# Reading a nanobody interface with a TfoX N-terminal domain-containing protein

The target, an Actinomycetospora TfoX N-terminal domain-containing protein, or possibly one domain of it: MGAEESFEALATEQLAVPGVTRRSMFGRDTLLVDGHPYAFRDGERVTLKHPAAGELVAAGRGVVPVMGSRAMRGWVAVPLGSSSLSGLAELAAAARGHLAS

The starting nanobody: EVQLVESGGGLVQAGGSLRLSCAASGSISDNNIMGWYRQAPGKQRVVVASILFSGTTDYSNSVKGRFTISRDNAKNTVYLQMNSLKPEDTAVYYCWLWFFDGDDYWGQGTQVTVSS

Here is the predicted structure of the unmutated complex.
């Protein structure tokens, strides 16, 4: 399953959650909850806000993403094509919950 | 703690222009997005335009080509130049500051009314 197909599957699942919307931001396919971005497609990866982002990066599960020339600290970019939908959905749900706190 | 103060709203005839400003005060790190949302009566607050600290911009389709967002990082101020205004642009416009590693902040809003 390619990265585009993986992100489409994730987005479909996330859009079923009340308050989740989807639009392009800064040339990136983006998921928002109540207007707040929480997931961006970045080529072969999805960039997610995550309470354990630093731990995930340290464990080799993803990389620190960038927006323009700036590191997005508190976010992690994880591979789309090699990740299961349930794993991606779990990370995305954590991202939504983190924004709510 | 951060505070956002909007200015520049008002009443304008269709086809006219307004420039909104929003000054952020407090402890402002570079890892942020600033932007403008708007809320029309009876509707949800929606994004209008956003700008990265680097100056990279993003616009909703409804305002692309008519509105220009800019920022002055030395003043921690974001601007929205609104040209070719339409009655559909009537809304309360909210300044928004989002720290990627933290909280977001909202201004109290400034009314823009576009008469036909």
């Amino acid at each position: 399953m390619g990265a585009e197909e993986s992100f489409e599957a994730l987005a479909t699942e996330q859009l079923a959650v009340p308050g989740v919307t989807r639009r392009s931001m800064f040339g990136r396919d983006t998921l928002l909850v109540d207007g707040h971005p929480y997931a961006f497609r970045d080529g072969e990866r999805v960039t997610l806000k995550h309470p354990a982002a630093g731990e995930l990066v340290a464990a080799g599960r993803g990389v620190v993403p960038v927006m323009g020339s700036r590191a997005m600290r508190g976010w992690v970019a994880v591979p789309l094509g090699s990740s299961s939908l349930s794993g991606l959905a779990e990370l995305a749900a954590a991202a939504r919950g983190h924004l709510a706190s | 703690e951060v505070q956002l103060v909007e200015s520049g709203g008002g009443l304008v005839q269709a086809g006219g222009s307004l420039r909104l400003s929003c000054a952020a005060s407090g402890s402002i790190s570079d890892n942020n997005i600033m932007g403008w949302y708007r809320q029309a009566p009876g509707k949800q607050r929606v994004v209008v335009a956003s700008i990265l600290f680097s100056g990279t911009t993003d616009y909703s389709n409804s305002v692309k080509g008519r509105f220009t967002i800019s920022r002055d990082n030395a003043k921690n101020t974001v601007y929205l130049q609104m040209n070719s205004l339409k009655p559909e642009d009537t809304a309360v416009y909210y300044c928004w500051l989002w720290f990627f590693d933290g909280d977001d902040y909202w201004g109290q809003g400034t009314q823009v009314t576009v008469s036909s």

The site consists mostly of strands and loops. It mixes greasy target side chains (Met25, Phe26, Met67, Met72, Trp75) with basic ones (Arg23, Lys49, Arg70) and includes a stretch from Asp34 to Pro37. The nanobody meets it with its three CDR loops and some framework.

Every structure and binding effect here is predicted, and nothing is measured. Numbering is sequential along each chain rather than by an antibody scheme. Mutations are always in the binder, and each candidate is built on and compared with the current lead, initially the starting nanobody.

## 1. Positions 30 and 50

Asp30 to Asn with Ser50 to Thr ranks lower, and no reliable pose emerges. In the current lead, Asp30 forms a salt bridge with target Arg70, and Ser50 rests against target Phe26. Asn gives up the charge and Thr adds a methyl group, so either could be responsible.

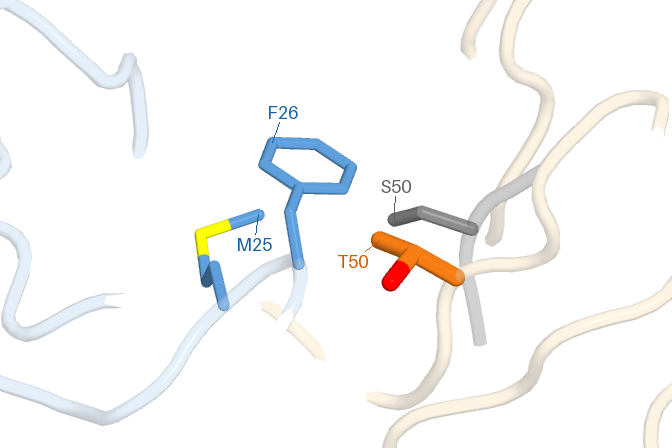
Ser50 to Thr beside target Met25 and Phe26, with the old side chain gray, the new one orange and target residues blue. Throughout, dashed lines are the polar contacts of just the one model drawn; a bond that most other predictions lack is treated as absent in the text.

## 2. Positions 56 and 98

Thr56 to Ile plus Trp98 to Gln is inferior by the score. Thr56 only grazes target Phe26, while Trp98 lies against target Pro37. Losing that large ring may cost packing, but the pose is too uncertain to tell.

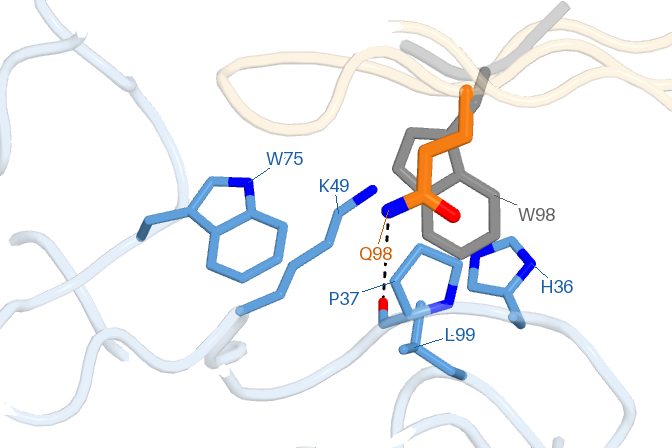
Trp98 to Gln near target His36, Pro37, Lys49 and Trp75.

## 3. Positions 50 and 59

With Ser50 to Thr and Tyr59 to Arg, the nanobody is less likely to bind, by the model, and has no dependable placement. Tyr59 hydrogen-bonds to target Arg23 through its backbone. Arg could keep that bond but might bring like charges together. Thr50 recurs from candidate 1, making it suspect without isolating it.

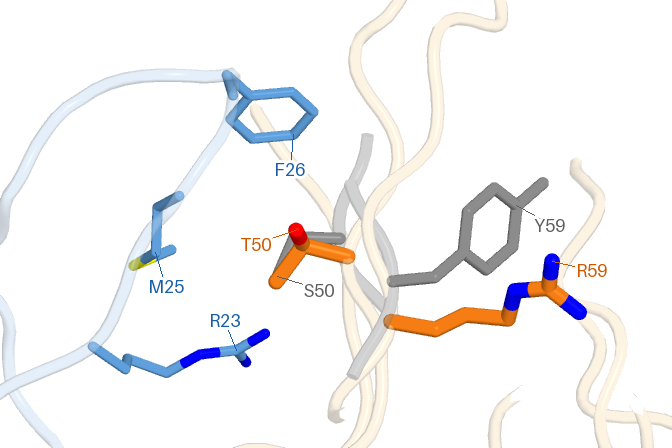
Ser50 to Thr and Tyr59 to Arg with target Arg23, Met25 and Phe26.

## 4. Positions 31 and 98

Asn31 to Ala with Trp98 to Glu ranks far higher and becomes the current lead. Asn31 merely brushes target Ala71, and Ala31 makes no lasting contact. Position 98 trades packing on target Pro37 for packing on target Lys49 and Trp75, a salt bridge to the lysine and a hydrogen bond to the tryptophan. An acid suits these two hydrogen-bond donors and plausibly explains the gain, although the mutations are not separated.

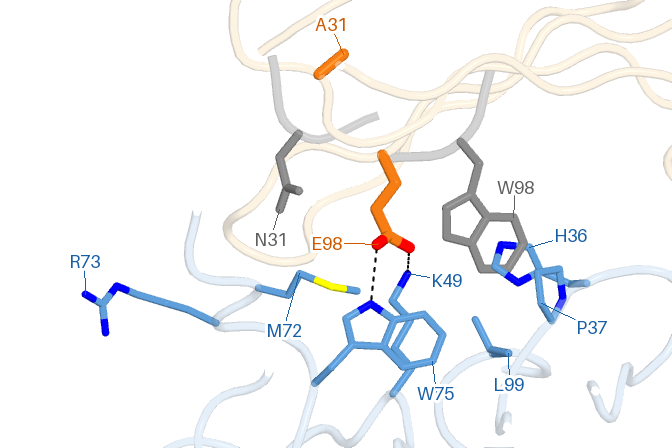
Trp98 to Glu and Asn31 to Ala with target residues including Pro37, Lys49 and Trp75.

## 5. Position 32

Asn32 to Met is far superior by the score and is carried forward. The short, polar Asn hardly reaches target Met67 and Met72, whereas Met packs against both and against target Phe26. A longer, flexible, nonpolar chain probably fills this greasy patch better. The gain belongs to this one mutation, and it comes despite binder Asp58 losing its salt bridge to target Arg23.

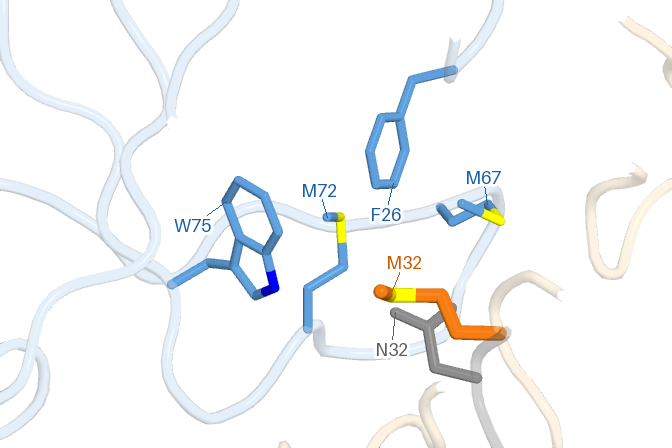
Asn32 to Met among target Phe26, Met67, Met72 and Trp75.

## 6. Positions 31, 32, 33 and 98

Combining Ala31 to Phe, Met32 to Phe, Ile33 to Leu and Glu98 to Arg ranks far lower, with no trustworthy pose. Arg98 would place a positive charge where Glu pairs with target Lys49, and a rigid Phe32 may not fit where Met does. Ile33's packing on target Met25 and Phe26 is also at stake, so the blame cannot be assigned.

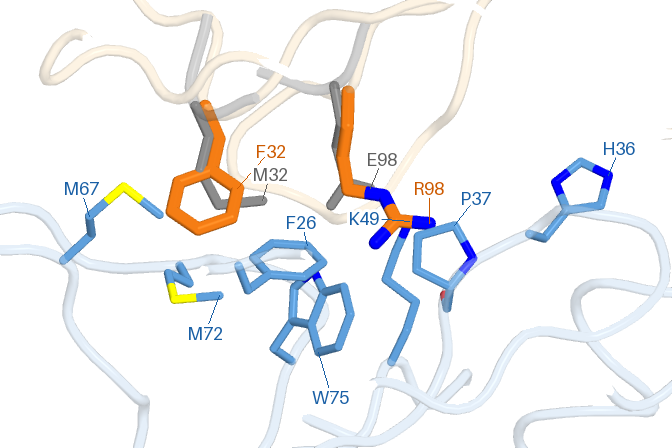
Met32 to Phe and Glu98 to Arg, laid onto the current lead's pose, with target Phe26, Lys49, Met67 and Met72.

## 7. Positions 56 and 104

Thr56 to Ser with Asp104 to Leu ranks about level and is not kept. Ser56 picks up contact with target Phe26, and Leu104 packs on target His36, which Asp only skims. Meanwhile, binder Met32 and Ile33 lose contacts with target Phe26 and Met25, respectively, so gains and losses may cancel.

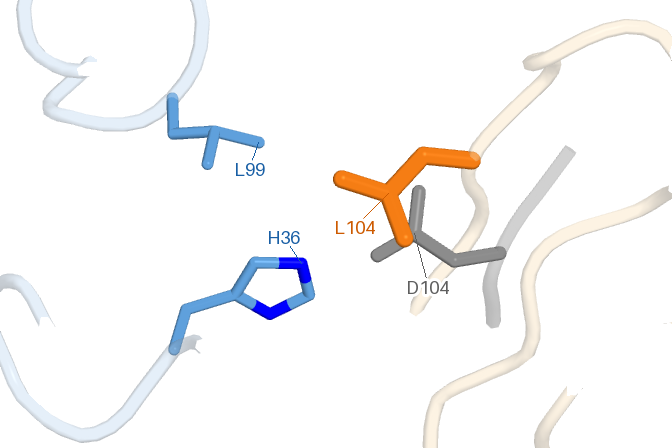
Asp104 to Leu beside target His36 and Leu99.

## 8. Positions 32, 55, 56 and 98

Met32 to Asn, Gly55 to Asp, Thr56 to Ser and Glu98 to Phe together make binding far less likely, by the model. The pose shifts, and Asn32 leaves the greasy patch, just grazing target Arg70. Phe98 packs on target Pro37 and Trp75 but cannot reproduce Glu's polar bonds. Asp55 and Ser56 contribute little contact, so the losses at 32 and 98 are the likeliest causes.

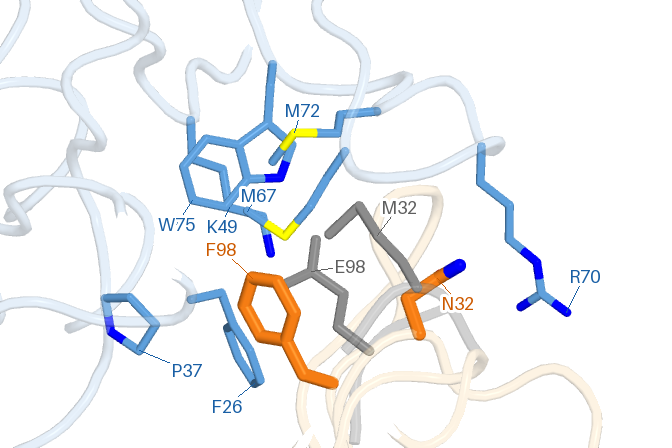
Glu98 to Phe and Met32 to Asn with target residues including Pro37, Lys49, Arg70 and Trp75.

## 9. Position 100

Phe100 to Met ranks far lower. Phe packs on target Met67, Arg70 and Met72, while Met keeps only Arg70. The backbone hydrogen bond to target Arg73 survives and another forms to Gly74, yet these do not compensate. The broad ring seems to cover the two methionines in a way a slender chain cannot.

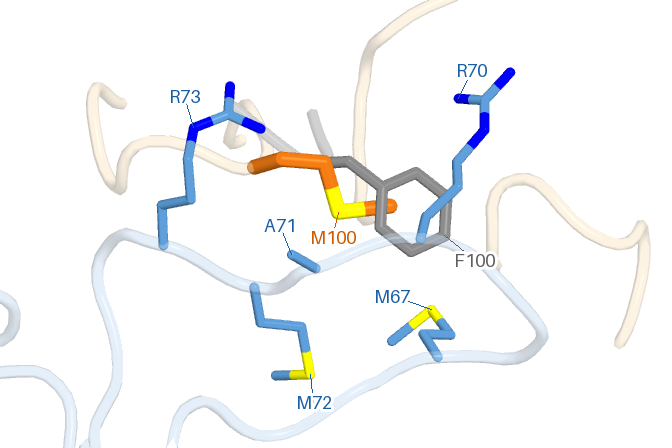
Phe100 to Met beside target Met67, Arg70, Met72 and Arg73.

## 10. Position 54

Ser54 to Asp is essentially unchanged by the score, and the current lead stays. Neither side chain touches the target consistently, which probably explains why the charge is tolerated. Some contacts shuffle elsewhere without net benefit.

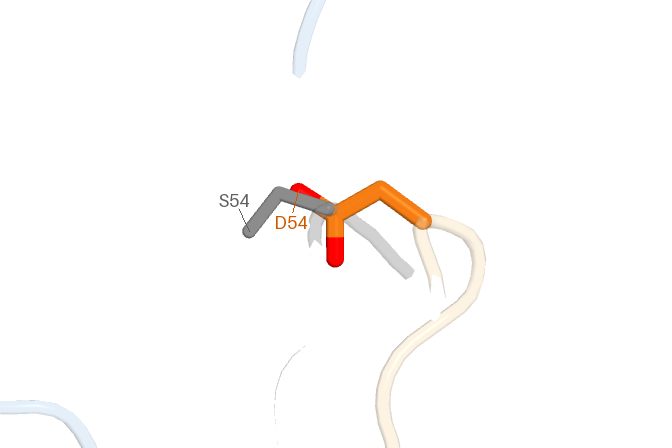
Ser54 to Asp, with no target residue close enough to draw.

## 11. Positions 32, 33, 58 and 98

Met32 to Leu, Ile33 to Val, Asp58 to Thr and Glu98 to Gln yield a far inferior candidate by the score, with an unresolved pose. In the current lead, Asp58 hydrogen-bonds to target Ser24 and the backbone of target Phe26 and Gly27. These modest-looking swaps remove its charge, remove the charge facing target Lys49 and shorten two packing side chains, and any of that could matter.

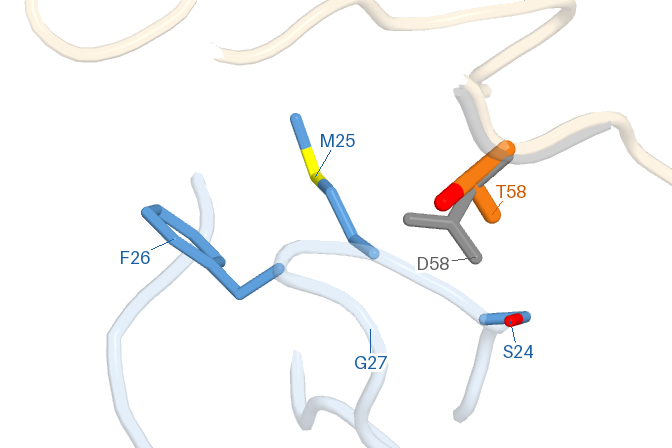
Asp58 to Thr, laid onto the current lead's pose, beside target Ser24, Met25, Phe26 and Gly27.

## 12. Positions 58 and 96

Binding is far less likely, by the model, with Asp58 to Lys and Trp96 to Val, and no clear pose forms. Lys cannot accept hydrogen bonds as Asp does and would bring positive charge near target Arg23. Val is probably too small to span target Met25 and Pro37 as Trp96 does.

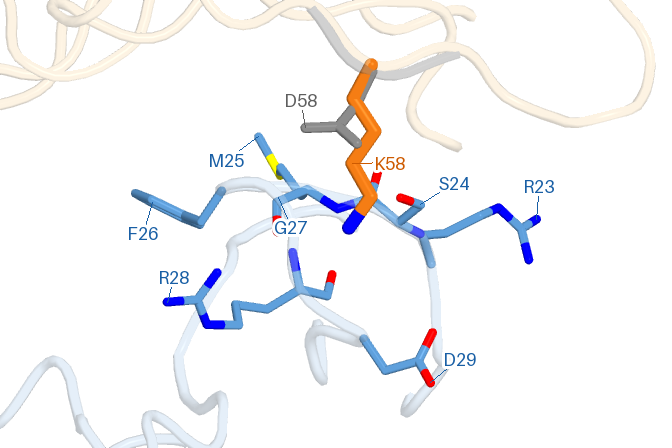
Asp58 to Lys, laid onto the current lead's pose, along target Arg23 through Asp29.

## 13. Positions 30, 58, 100 and 102

The combination of Asp30 to Ala, Asp58 to Gly, Phe100 to Tyr and Gly102 to Met ranks far lower and cannot be placed reliably. It deletes the acid that pairs with target Arg70 and the hydrogen-bonding side chain at 58. It also adds a hydroxyl near the greasy patch and bulk at 102, whose backbone bonds to target Lys49. Their individual effects remain unknown.

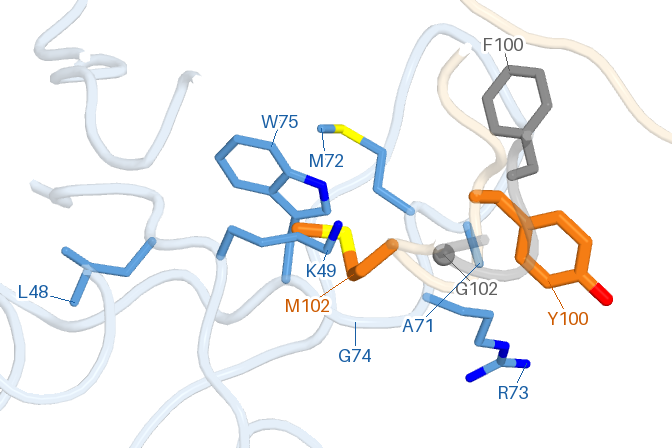
Phe100 to Tyr and Gly102 to Met, laid onto the current lead's pose, near target Lys49, Met72, Arg73 and Trp75.

## 14. Positions 29, 31, 32 and 33

Ser29 to Phe, Ala31 to Asp, Met32 to Phe and Ile33 to Met leave the candidate far inferior by the score, its pose uncertain. Ser29 and Ala31 have no regular target partners, whereas Met32 and Ile33 both pack on target Phe26. As in candidate 6, Phe32 may fit poorly, though four changes could also reshape CDR1.

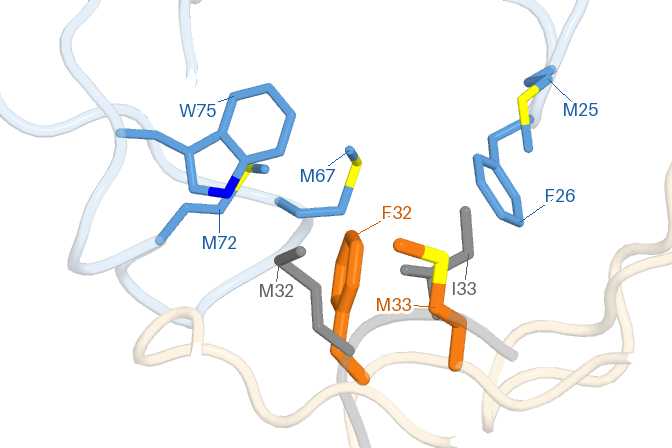
Met32 to Phe and Ile33 to Met with target Met25, Phe26, Met67 and Met72.

## 15. Positions 33, 34, 54 and 104

With Ile33 to Met, Met34 to Ala, Ser54 to Asp and Asp104 to Leu, the candidate ranks higher and becomes the current lead. Leu104 packs on target His36, and binder Tyr37 gains packing and a hydrogen bond there. Met33 only brushes target Phe26 and Pro37, giving up Ile's firmer packing, while positions 34 and 54 have no steady contacts. Asp54 and Leu104 each appeared earlier without benefit, so the contacts do not fully explain the gain.

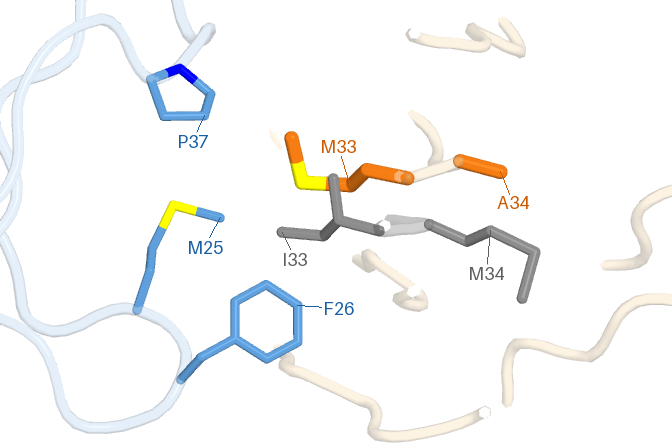
Ile33 to Met and Met34 to Ala near target Met25, Phe26 and Pro37.

## 16. Positions 30, 50, 56 and 104

Asp30 to Tyr, Ser50 to Asn, Thr56 to Ile and Leu104 to Val make a candidate far less likely to bind, by the model, with no settled pose. Tyr cannot form Asp30's salt bridge to target Arg70. Larger side chains at 50 and 56 may crowd target Phe26, and Val may fall short of target His36.

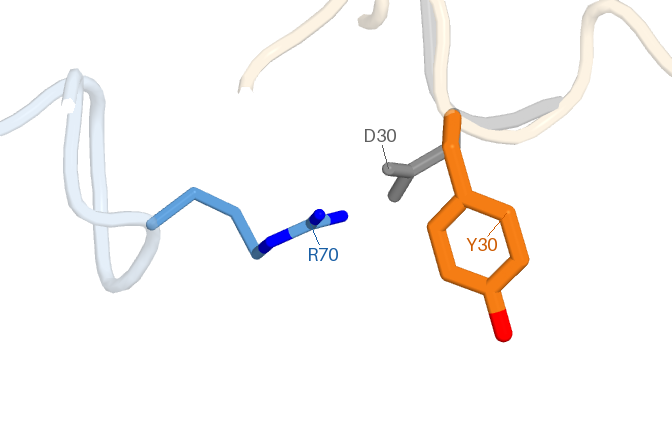
Asp30 to Tyr, laid onto the current lead's pose, beside target Arg70.

## 17. Positions 30 and 100

Asp30 to Tyr with Phe100 to Leu ranks far lower and lacks a credible pose. Both original residues engage target Arg70, one by charge and one by packing. Leu, like Met in candidate 9, may cover too little of target Met67 and Met72, but the missing acid could matter too.

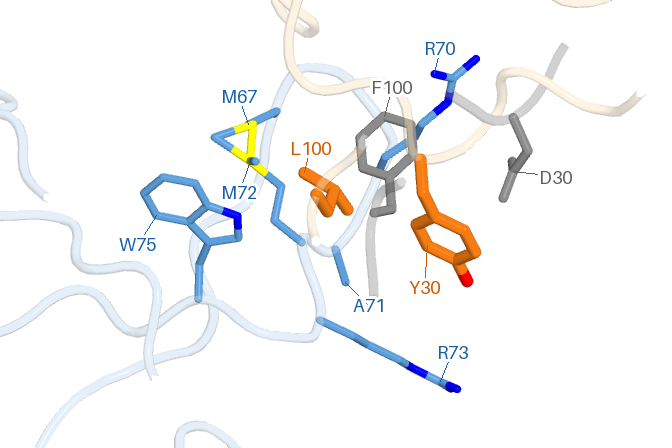
Phe100 to Leu and Asp30 to Tyr with target residues including Met67, Arg70 and Met72.

## What this target wants from a binder

Candidate 15 is the best overall, ranking far above the start with a confidently predicted interface. It carries the mutations from candidates 4 and 5 along with its own.

Its sequence: EVQLVESGGGLVQAGGSLRLSCAASGSISDAMMAGWYRQAPGKQRVVVASILFDGTTDYSNSVKGRFTISRDNAKNTVYLQMNSLKPEDTAVYYCWLEFFDGDLYWGQGTQVTVSS

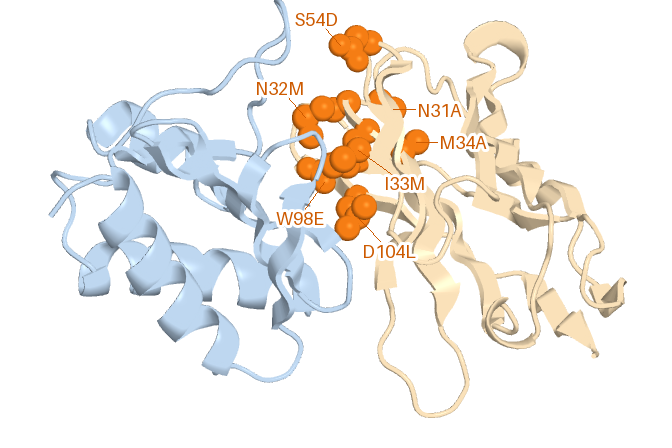
The final complex, with the target pale blue, the binder pale orange and side chains that differ from the start as orange spheres.

The predictions favor covering target Met67 and Met72 with a flexible, nonpolar Met at binder position 32 and an aromatic Phe at 100. Both preferences rest on single mutations.

They also favor acids around that core, though the evidence comes from combined mutations. Binder Glu98 meets target Lys49, His36 and Trp75, Asp30 pairs with target Arg70, and Asp58 engages target Arg23 and the Phe26 backbone. Binder Ser50, Leu52 and Thr56 pack on target Phe26, while Tyr37, Trp96 and Leu104 gather around target His36. Position 54 tolerates either Ser or Asp.

The predictions argue against a short polar residue at 32 or a non-aromatic one at 100. More tentatively, they warn against neutralizing or reversing the three acids, placing Phe at 32, or enlarging Ser50.